Side-chain changes in a nanobody against a bacterial response regulatory domain

The target is a bacterial response regulatory domain-containing protein, or possibly one domain of it: MKTILIVEDERAIAALLSTVLEDEGYRVVMATNGREGLTRLAESLPNLILCDVMMPLLDGIEMCRTLQTNPAYRSVPIVLMTAARRSFSRDHCNYATVLYKPFELDRLLETVAHLIGGTDS

The starting binder is a nanobody (VHH) of 124 residues: EVQLVESGGGVVQPGRSLRLSCAASGFTIRFSYMHWVRQAPGKGLEWIGYIRSGGRTDYNPSLKSLVTISRDDSTNTLYLQMNSLRAEDTAIYYCAKDFYYISSYGSRAGLAYWGKGTLVTVSS

Folding the sequences together gives this model.
Amino acid sequence: MKTILIVEDERAIAALLSTVLEDEGYRVVMATNGREGLTRLAESLPNLILCDVMMPLLDGIEMCRTLQTNPAYRSVPIVLMTAARRSFSRDHCNYATVLYKPFELDRLLETVAHLIGGTDS
Amino acid sequence: EVQLVESGGGVVQPGRSLRLSCAASGFTIRFSYMHWVRQAPGKGLEWIGYIRSGGRTDYNPSLKSLVTISRDDSTNTLYLQMNSLRAEDTAIYYCAKDFYYISSYGSRAGLAYWGKGTLVTVSS
Repeated sequence: MKTILIVEDERAIAALLSTVLEDEGYRVVMATNGREGLTRLAESLPNLILCDVMMPLLDGIEMCRTLQTNPAYRSVPIVLMTAARRSFSRDHCNYATVLYKPFELDRLLETVAHLIGGTDS
Repeated sequence: EVQLVESGGGVVQPGRSLRLSCAASGFTIRFSYMHWVRQAPGKGLEWIGYIRSGGRTDYNPSLKSLVTISRDDSTNTLYLQMNSLRAEDTAIYYCAKDFYYISSYGSRAGLAYWGKGTLVTVSS
């Protein structure tokens, strides 16, 4: 069973994402900010990180940058979610892809399936 | 570009069964929440039910015993099976793609993409 870490400060969005990803057969771990996200990563390694860029405390770009400095986390694909319609430098964060808000839920599900192979038994 | 094309409508006798199809293009139906909705002459829209991306279905309680929603992911096609048709089932039947999106303001839901509909007439 593949595990997804969701880092999202908006409770309703986090709950929706958790529900739909669990429906697809993923295990979901949630964090409400970048600092909590790093704590969850130190506890166990997910197969994918789904991360909002604009968060209090530690934003998603800073969290991504922190992860890129640690070889243990470099192979974990990171999907960023952002309203910002500009490119992000991969020098600071080597994300797998960006979902620009607003985005449809089916695009998120398809993206995750593409990156880590969909449902498991 | 999202397109939905319904087919399979026509004139049928009461008590018969009918299967409607909805051919989808521009997106992958496997990852979408898809709905069937109908509109009888002179009436408002009536939600029939939906199928979630994971394959679970939910139905309007008043229609649950009469309808079944399914999909074929390999052909990107949604289906509506209707049984024991009655004159009151005469309507234009639409398939619709759920537009549930994540925005800066939270999440929003709605049926933003609709087919043109297929007419089902139940008459003796």

Residues are numbered sequentially along each chain, not by an antibody scheme. All structures and outcomes described here are computed predictions, and none has been tested by experiment.

The site on the target combines hydrophobic and acidic surface. One helical stretch presents Ala12, Ile13, Leu16, Leu17 and Val20, followed by Asp23 and Glu24. A loop from Lys101 to Glu104 leads into another helix, which carries Leu105, Asp106, Leu109, Glu110 and Ala113.

The starting binder uses all three of its binding loops, or CDRs. In CDR1, Arg30 forms a salt bridge with target Glu24, Thr28 and Ser32 hydrogen-bond to target Glu110 and Asp106 respectively, and Phe31 rests on the helix bearing those two residues. In CDR2, Arg52 and Arg56 pair with target Asp23, while Ser53 and the Gly54 backbone hydrogen-bond to target Glu24. In CDR3, Lys97 pairs with target Glu104 and Asp106, and Tyr100 and Ile102 form backbone-to-backbone hydrogen bonds with target Leu105 and Phe103. Each mutant is made from, and compared with, the best design so far, called the template.

Mutant 1. Arg30→Lys in CDR1 lowers predicted affinity. The arginine forms a salt bridge with target Glu24, whereas the mutant cannot be placed reliably on the target. Lysine keeps the positive charge, so the loss suggests that arginine's longer reach or its ability to donate several hydrogen bonds matters here.

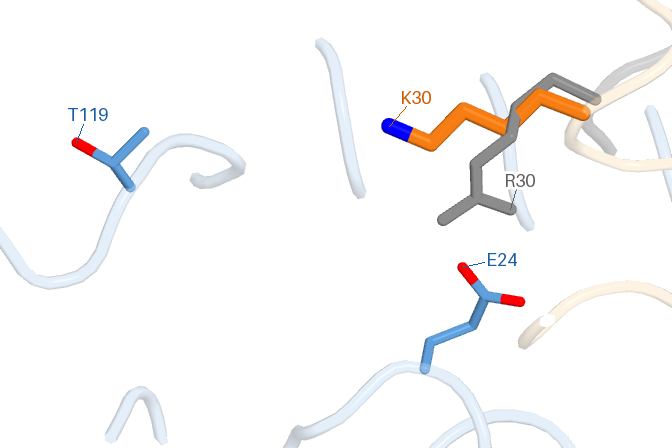
Arg30→Lys near target Glu24 and Thr119, with the old side chain in gray, the new one in orange and target residues in blue. Only one of the repeated predictions is pictured each time, with dashes for its possible hydrogen bonds; the text goes by what most predictions agree on, which may be fewer bonds.

Mutant 2. Phe31→Ser in CDR1 scores level with the template and is not kept. The phenyl ring lies against target Asp106, Leu109, Glu110 and Ala113, while serine makes no lasting contact. The binder also sits differently on the target, so the tie may reflect an alternative arrangement and says little about the ring's value in the original one.

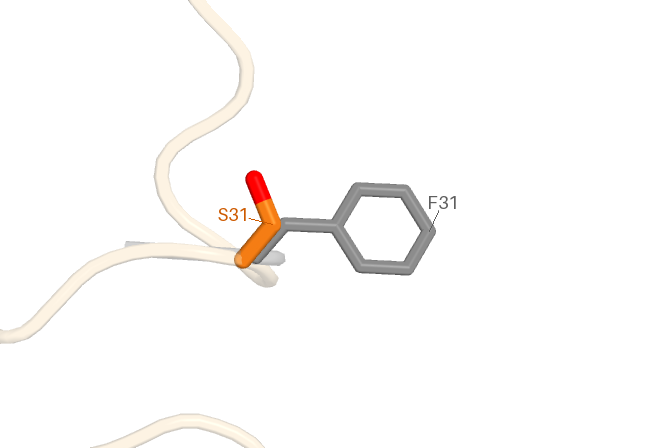
Phe31→Ser, with the old binder laid onto the new pose and no target residue close enough to be drawn.

Mutant 3. With Gly54→Tyr in CDR2 and Ser103→Gly in CDR3, predicted binding is weaker. In the template, the Gly54 backbone hydrogen-bonds to target Glu24, and Ser103 grazes target Ile13, Lys101 and Pro102. The mutant has no dependable pose. A large ring could crowd CDR2 and a glycine could loosen CDR3, but the two effects cannot be separated.

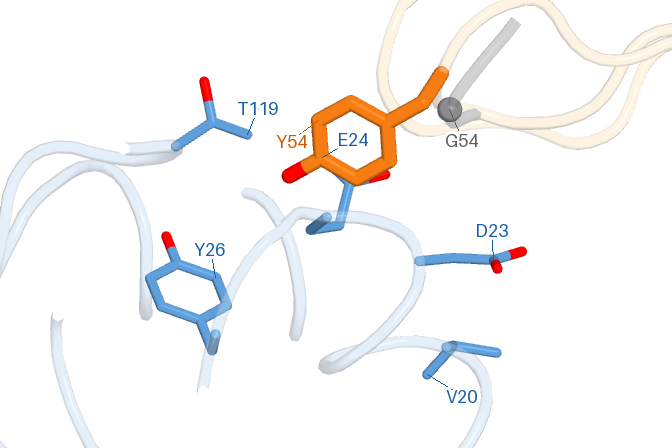
Gly54→Tyr, laid onto the template's pose, among target Val20, Asp23, Glu24 and Tyr26.

Mutant 4. Arg56→Asn in CDR2 is predicted to be harmless, though it brings no gain and the template keeps arginine. A salt bridge with target Asp23 becomes a hydrogen bond to the same residue. A neutral polar partner appears sufficient, perhaps because binder Arg52 also supplies a positive charge to that aspartate.

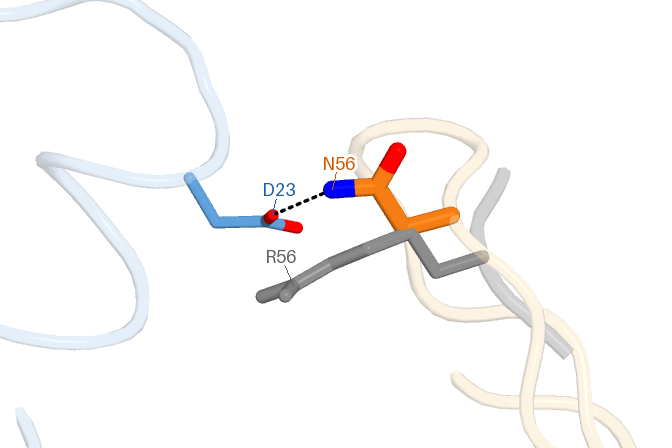
Arg56→Asn beside target Asp23.

Mutant 5. Ser32→Val in CDR1, combined with Phe99→Lys in CDR3, scores below the template. Ser32 hydrogen-bonds to target Asp106 and Phe99 rests against target Glu104, but the mutant's position is too uncertain to assign new contacts. Valine lacks the hydroxyl needed for that hydrogen bond, which is one plausible cost, although either change could be responsible.

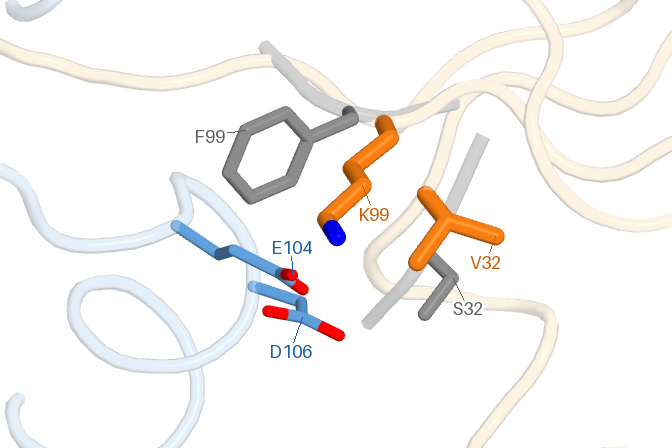
Phe99→Lys and Ser32→Val with target Glu104 and Asp106.

Mutant 6. Ser107→Tyr in CDR3 raises predicted affinity, and this mutant becomes the template. Serine only brushes target Leu16, whereas tyrosine lies against both Ala12 and Leu16. Covering this hydrophobic part of the helix probably accounts for the gain, which comes despite the loss of the hydrogen bond between binder Thr28 and target Glu110.

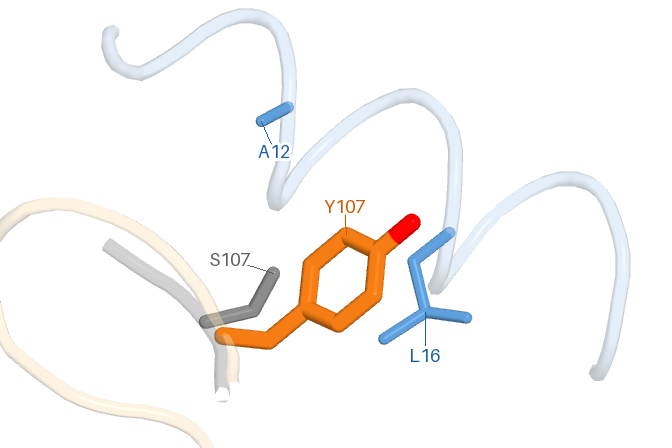
Ser107→Tyr beside target Ala12 and Leu16.

Mutant 7. Gly106→Ala in CDR3 is predicted to be harmful. Glycine makes marginal contact with target Glu10 and Ile13, and alanine only with Ile13, a difference too small to explain the result. The loop may need a backbone shape that glycine adopts more easily.

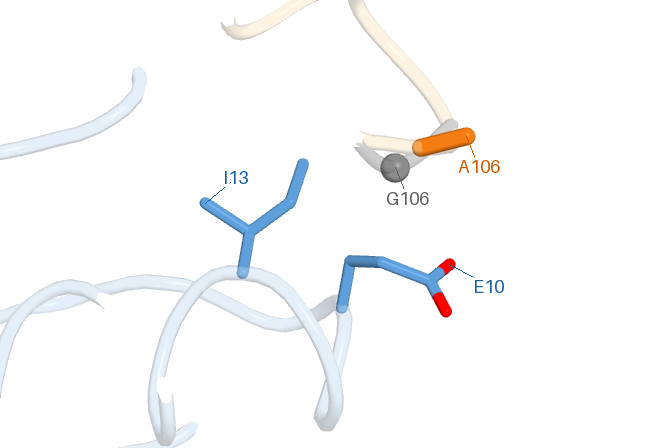
Gly106→Ala near target Glu10 and Ile13.

Mutant 8. Arg30→Val in CDR1 and Ser103→Glu in CDR3 together make predicted binding much weaker. No reliable pose emerges. Valine cannot replace the salt bridge from Arg30 to target Glu24, and glutamate brings a negative charge to a largely acidic site, where serine lightly touches target Ile13, Lys101 and Pro102. A cost at position 30 would agree with mutant 1, but this pair does not isolate it.

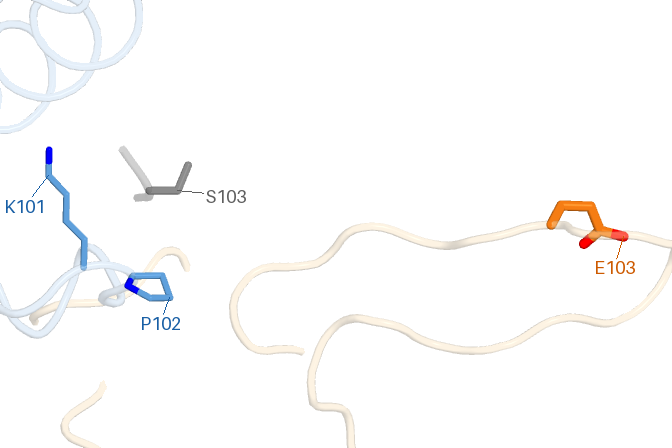
Ser103→Glu, laid onto the template's pose, near target Lys101 and Pro102.

Mutant 9. Tyr100→Ile in CDR3 scores above the template and is carried forward. Isoleucine keeps both the backbone hydrogen bond and the packing with target Leu105, while giving up tyrosine's contact with target Leu16. The neighboring binder residue, Tyr101, gains contact with target Phe103. The smaller, branched side chain may let this stretch of CDR3 settle better along the target loop.

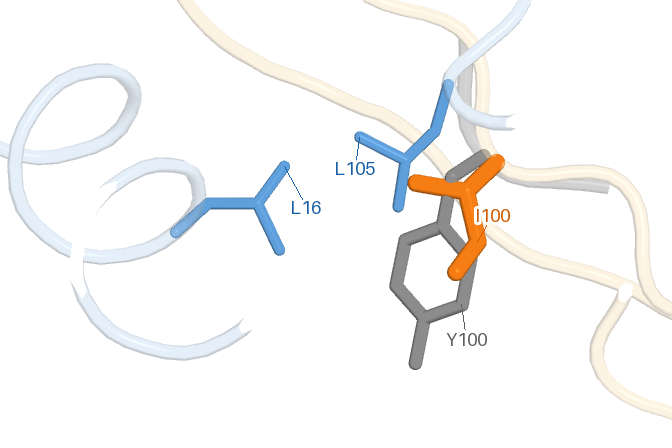
Tyr100→Ile with target Leu16 and Leu105.

Mutant 10. With Phe31→Ile in CDR1 and Ser103→Phe in CDR3, predicted affinity is far lower. Ile31 still meets target Leu109 and Glu110 but no longer reaches Asp106 or Ala113. The new ring at binder position 103 rests on target Pro102, which serine only skims. Reduced coverage of the helix, added bulk in CDR3, or both could underlie the drop.

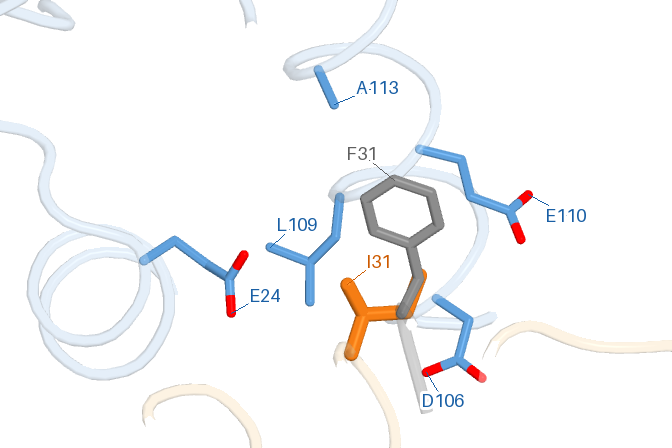
Phe31→Ile among target Glu24, Asp106, Leu109, Glu110 and Ala113.

Mutant 11. The combination of Gly54→Leu in CDR2 and Gly106→Glu in CDR3 scores far below the template. Leu54 lies against target Glu24 without the backbone hydrogen bond that glycine makes to it. Glu106 has only a glancing contact with target Ile13, like the alanine in mutant 7. The lost bond and a less flexible CDR3 are both plausible causes.

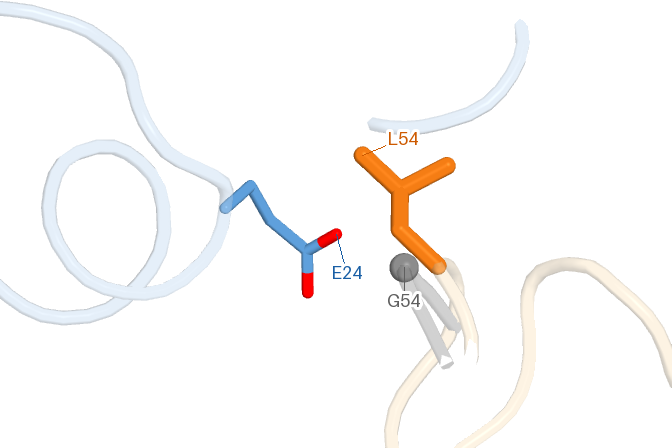
Gly54→Leu beside target Glu24, with the old binder laid onto the new pose.

Mutant 12. Phe99→Glu and Tyr101→Ile, both in CDR3, make predicted binding much stronger, and both enter the template. Each new side chain lies against target Glu104, as its predecessor does. Position 101 loses its contact with target Phe103, and binder Phe31 loses its contact with target Asp106. Glu99 also places a negative charge near that of target Glu104, which would normally be unfavorable. The contacts therefore do not explain the gain. Isoleucine's preference for an extended backbone might help, but neither change can be credited alone.

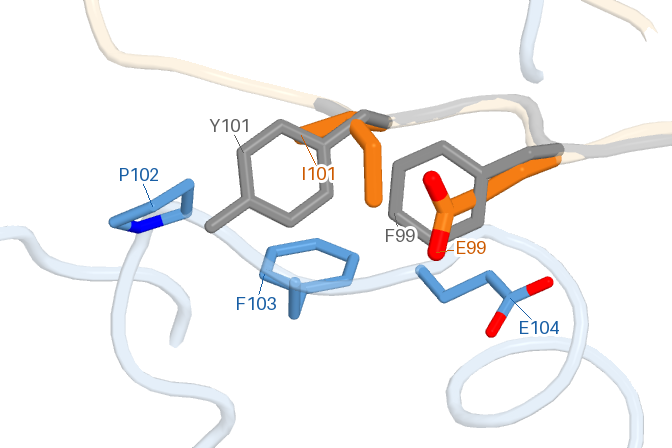
Tyr101→Ile and Phe99→Glu with target Pro102, Phe103 and Glu104.

Mutant 13. Ile102→Phe in CDR3 gives lower predicted affinity. Isoleucine sits among target Ile13, Leu16, Phe103 and Leu105, with a backbone hydrogen bond to Phe103. The mutant retains all of this and also reaches target Leu17, while binder Tyr33 gains contact with target Leu105. The extra contacts do not account for a loss, which suggests that the rigid ring fits this hydrophobic patch less comfortably.

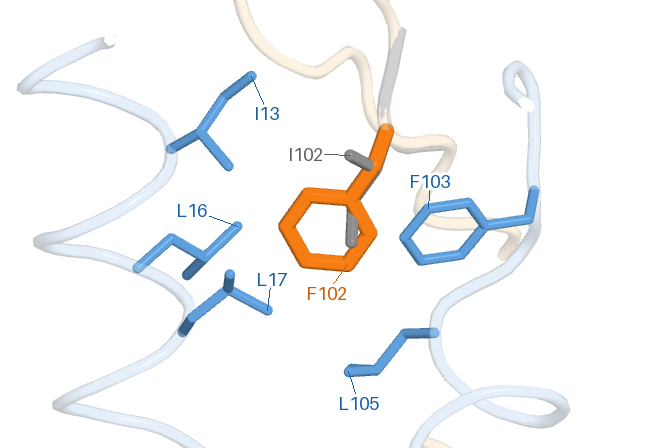
Ile102→Phe among target Ile13, Leu16, Leu17, Phe103 and Leu105.

Mutant 14. Tyr105→Phe in CDR3 leaves predicted affinity about the same, and tyrosine stays. The tyrosine lightly touches target Glu10 and Ile13, and phenylalanine only Glu10. At this edge of the interface, the hydroxyl seems to contribute little.

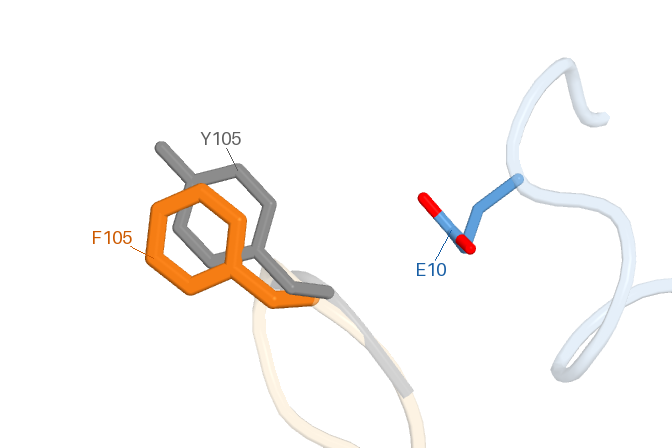
Tyr105→Phe near target Glu10.

Mutant 15. Phe31→His in CDR1 with Ser53→Tyr in CDR2 is predicted to be very harmful. Phe31 covers target Leu109, Glu110 and Ala113, but the more polar histidine meets only Glu110. Tyr53 leans on target Glu24 in place of serine's hydrogen bond to it. Hydrophobic packing and a polar bond are lost together, and either loss may contribute.

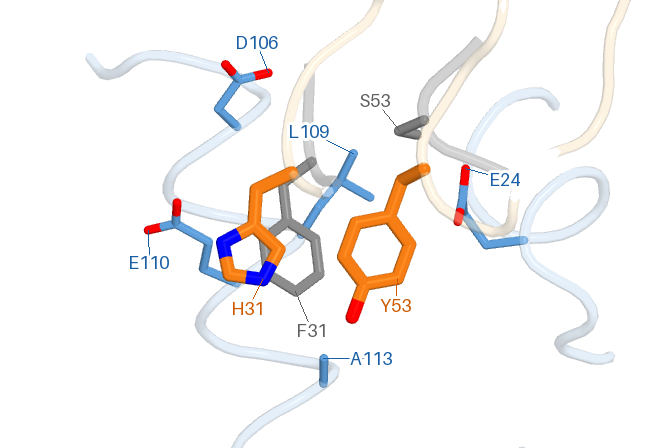
Phe31→His and Ser53→Tyr with target Glu24, Asp106, Leu109, Glu110 and Ala113.

Mutant 16. Ser103→Met in CDR3 scores about the same as the template and is not adopted. Serine grazes target Ile13 and Lys101, and methionine adds only a faint contact with Pro102. Elsewhere, the backbone of binder Gly106 gains a hydrogen bond to target Glu10, while binder Ile102 loses contact with target Leu16 and Leu105. These shifts may offset each other.

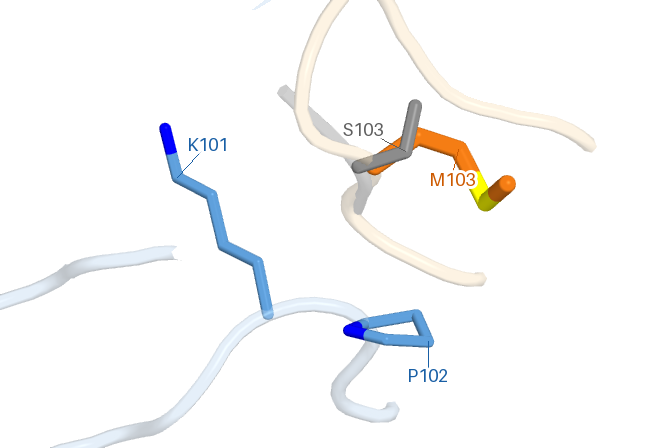
Ser103→Met near target Lys101 and Pro102.

Mutant 17. After Tyr107→Trp in CDR3, predicted binding is essentially unchanged, so the template keeps tyrosine. Both rings cover target Ala12 and Leu16, and tryptophan adds a hydrogen bond to the Ala12 backbone. Together with mutant 6, this suggests that covering the patch is what counts and that tyrosine is already large enough.

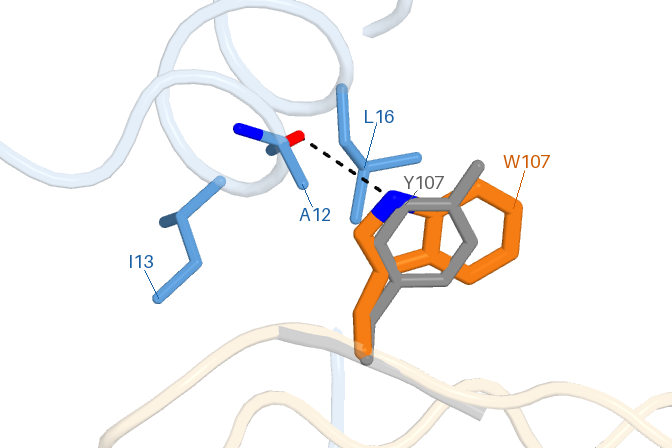
Tyr107→Trp beside target Ala12, Ile13 and Leu16.

Mutant 18. Gly54→Ala in CDR2 is predicted to be neutral and is not carried forward. Alanine preserves the backbone hydrogen bond to target Glu24 and adds packing against Asp23 and Glu24. There appears to be room for a methyl group. The losses in mutants 3 and 11 may mean that larger groups do not fit, although each of those carries a second change.

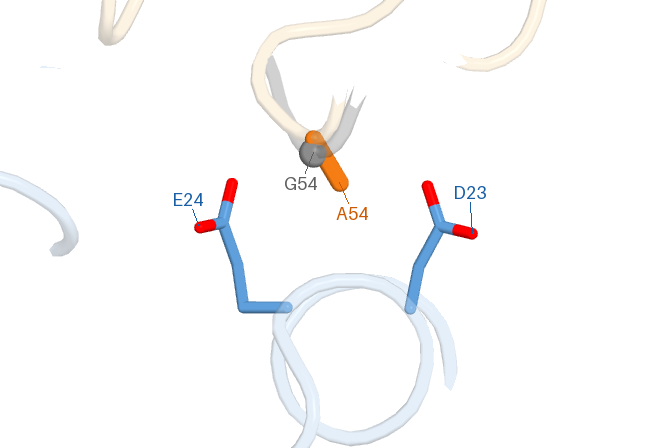
Gly54→Ala beside target Asp23 and Glu24.

The best design is mutant 12, which carries Phe99→Glu, Tyr100→Ile, Tyr101→Ile and Ser107→Tyr, all in CDR3. Its predicted affinity is far higher than that of the starting binder, and its interface is modelled with confidence.

Its sequence is: EVQLVESGGGVVQPGRSLRLSCAASGFTIRFSYMHWVRQAPGKGLEWIGYIRSGGRTDYNPSLKSLVTISRDDSTNTLYLQMNSLRAEDTAIYYCAKDEIIISSYGYRAGLAYWGKGTLVTVSS

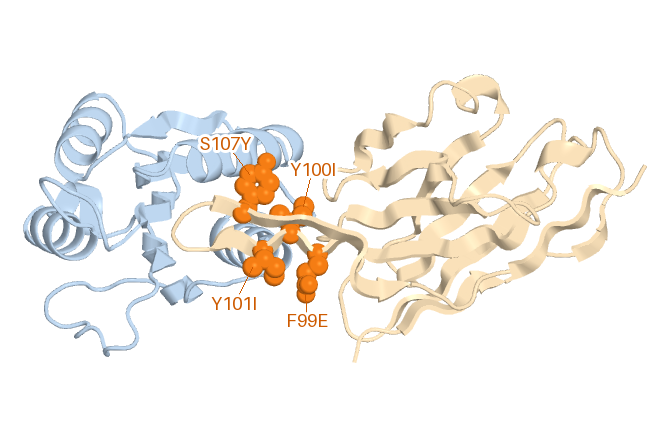
The whole final complex, with the target in pale blue, the binder in pale orange and the side chains that differ from the start as orange spheres.

Against this target, the predictions favor a CDR3 that pairs its backbone with target Phe103 and Leu105 and presents branched aliphatic side chains. Isoleucine is preferred to the aromatic residues compared with it at binder positions 100 and 102. Glu99 and Ile101 are favored as a pair, with their separate roles unresolved. At binder position 107, a large aromatic residue, either tyrosine or tryptophan, suits the patch formed by target Ala12 and Leu16.

Around this core, the favored design meets the target's acids with basic and polar groups. Binder Arg30 and Ser53 engage target Glu24, binder Arg52 and Arg56 engage target Asp23, binder Ser32 meets target Asp106, and binder Lys97 spans target Glu104 and Asp106. Position 30 prefers arginine even to lysine, whereas position 56 accepts asparagine. Binder Phe31 covers target Leu109, Glu110 and Ala113 and is a reasonable choice for this pose, though no single change shows it to be essential.

The predictions argue against replacing binder Arg30 or Gly106 and against enlarging Ile102 to phenylalanine. Less firmly, because the evidence comes from paired changes, they also discourage bulky residues at binder positions 53 and 54 and the loss of the Ser32 hydroxyl. At the binder's edge, methionine at 103 and phenylalanine at 105 are tolerated without benefit. Added contacts alone do not ensure stronger predicted binding at this site.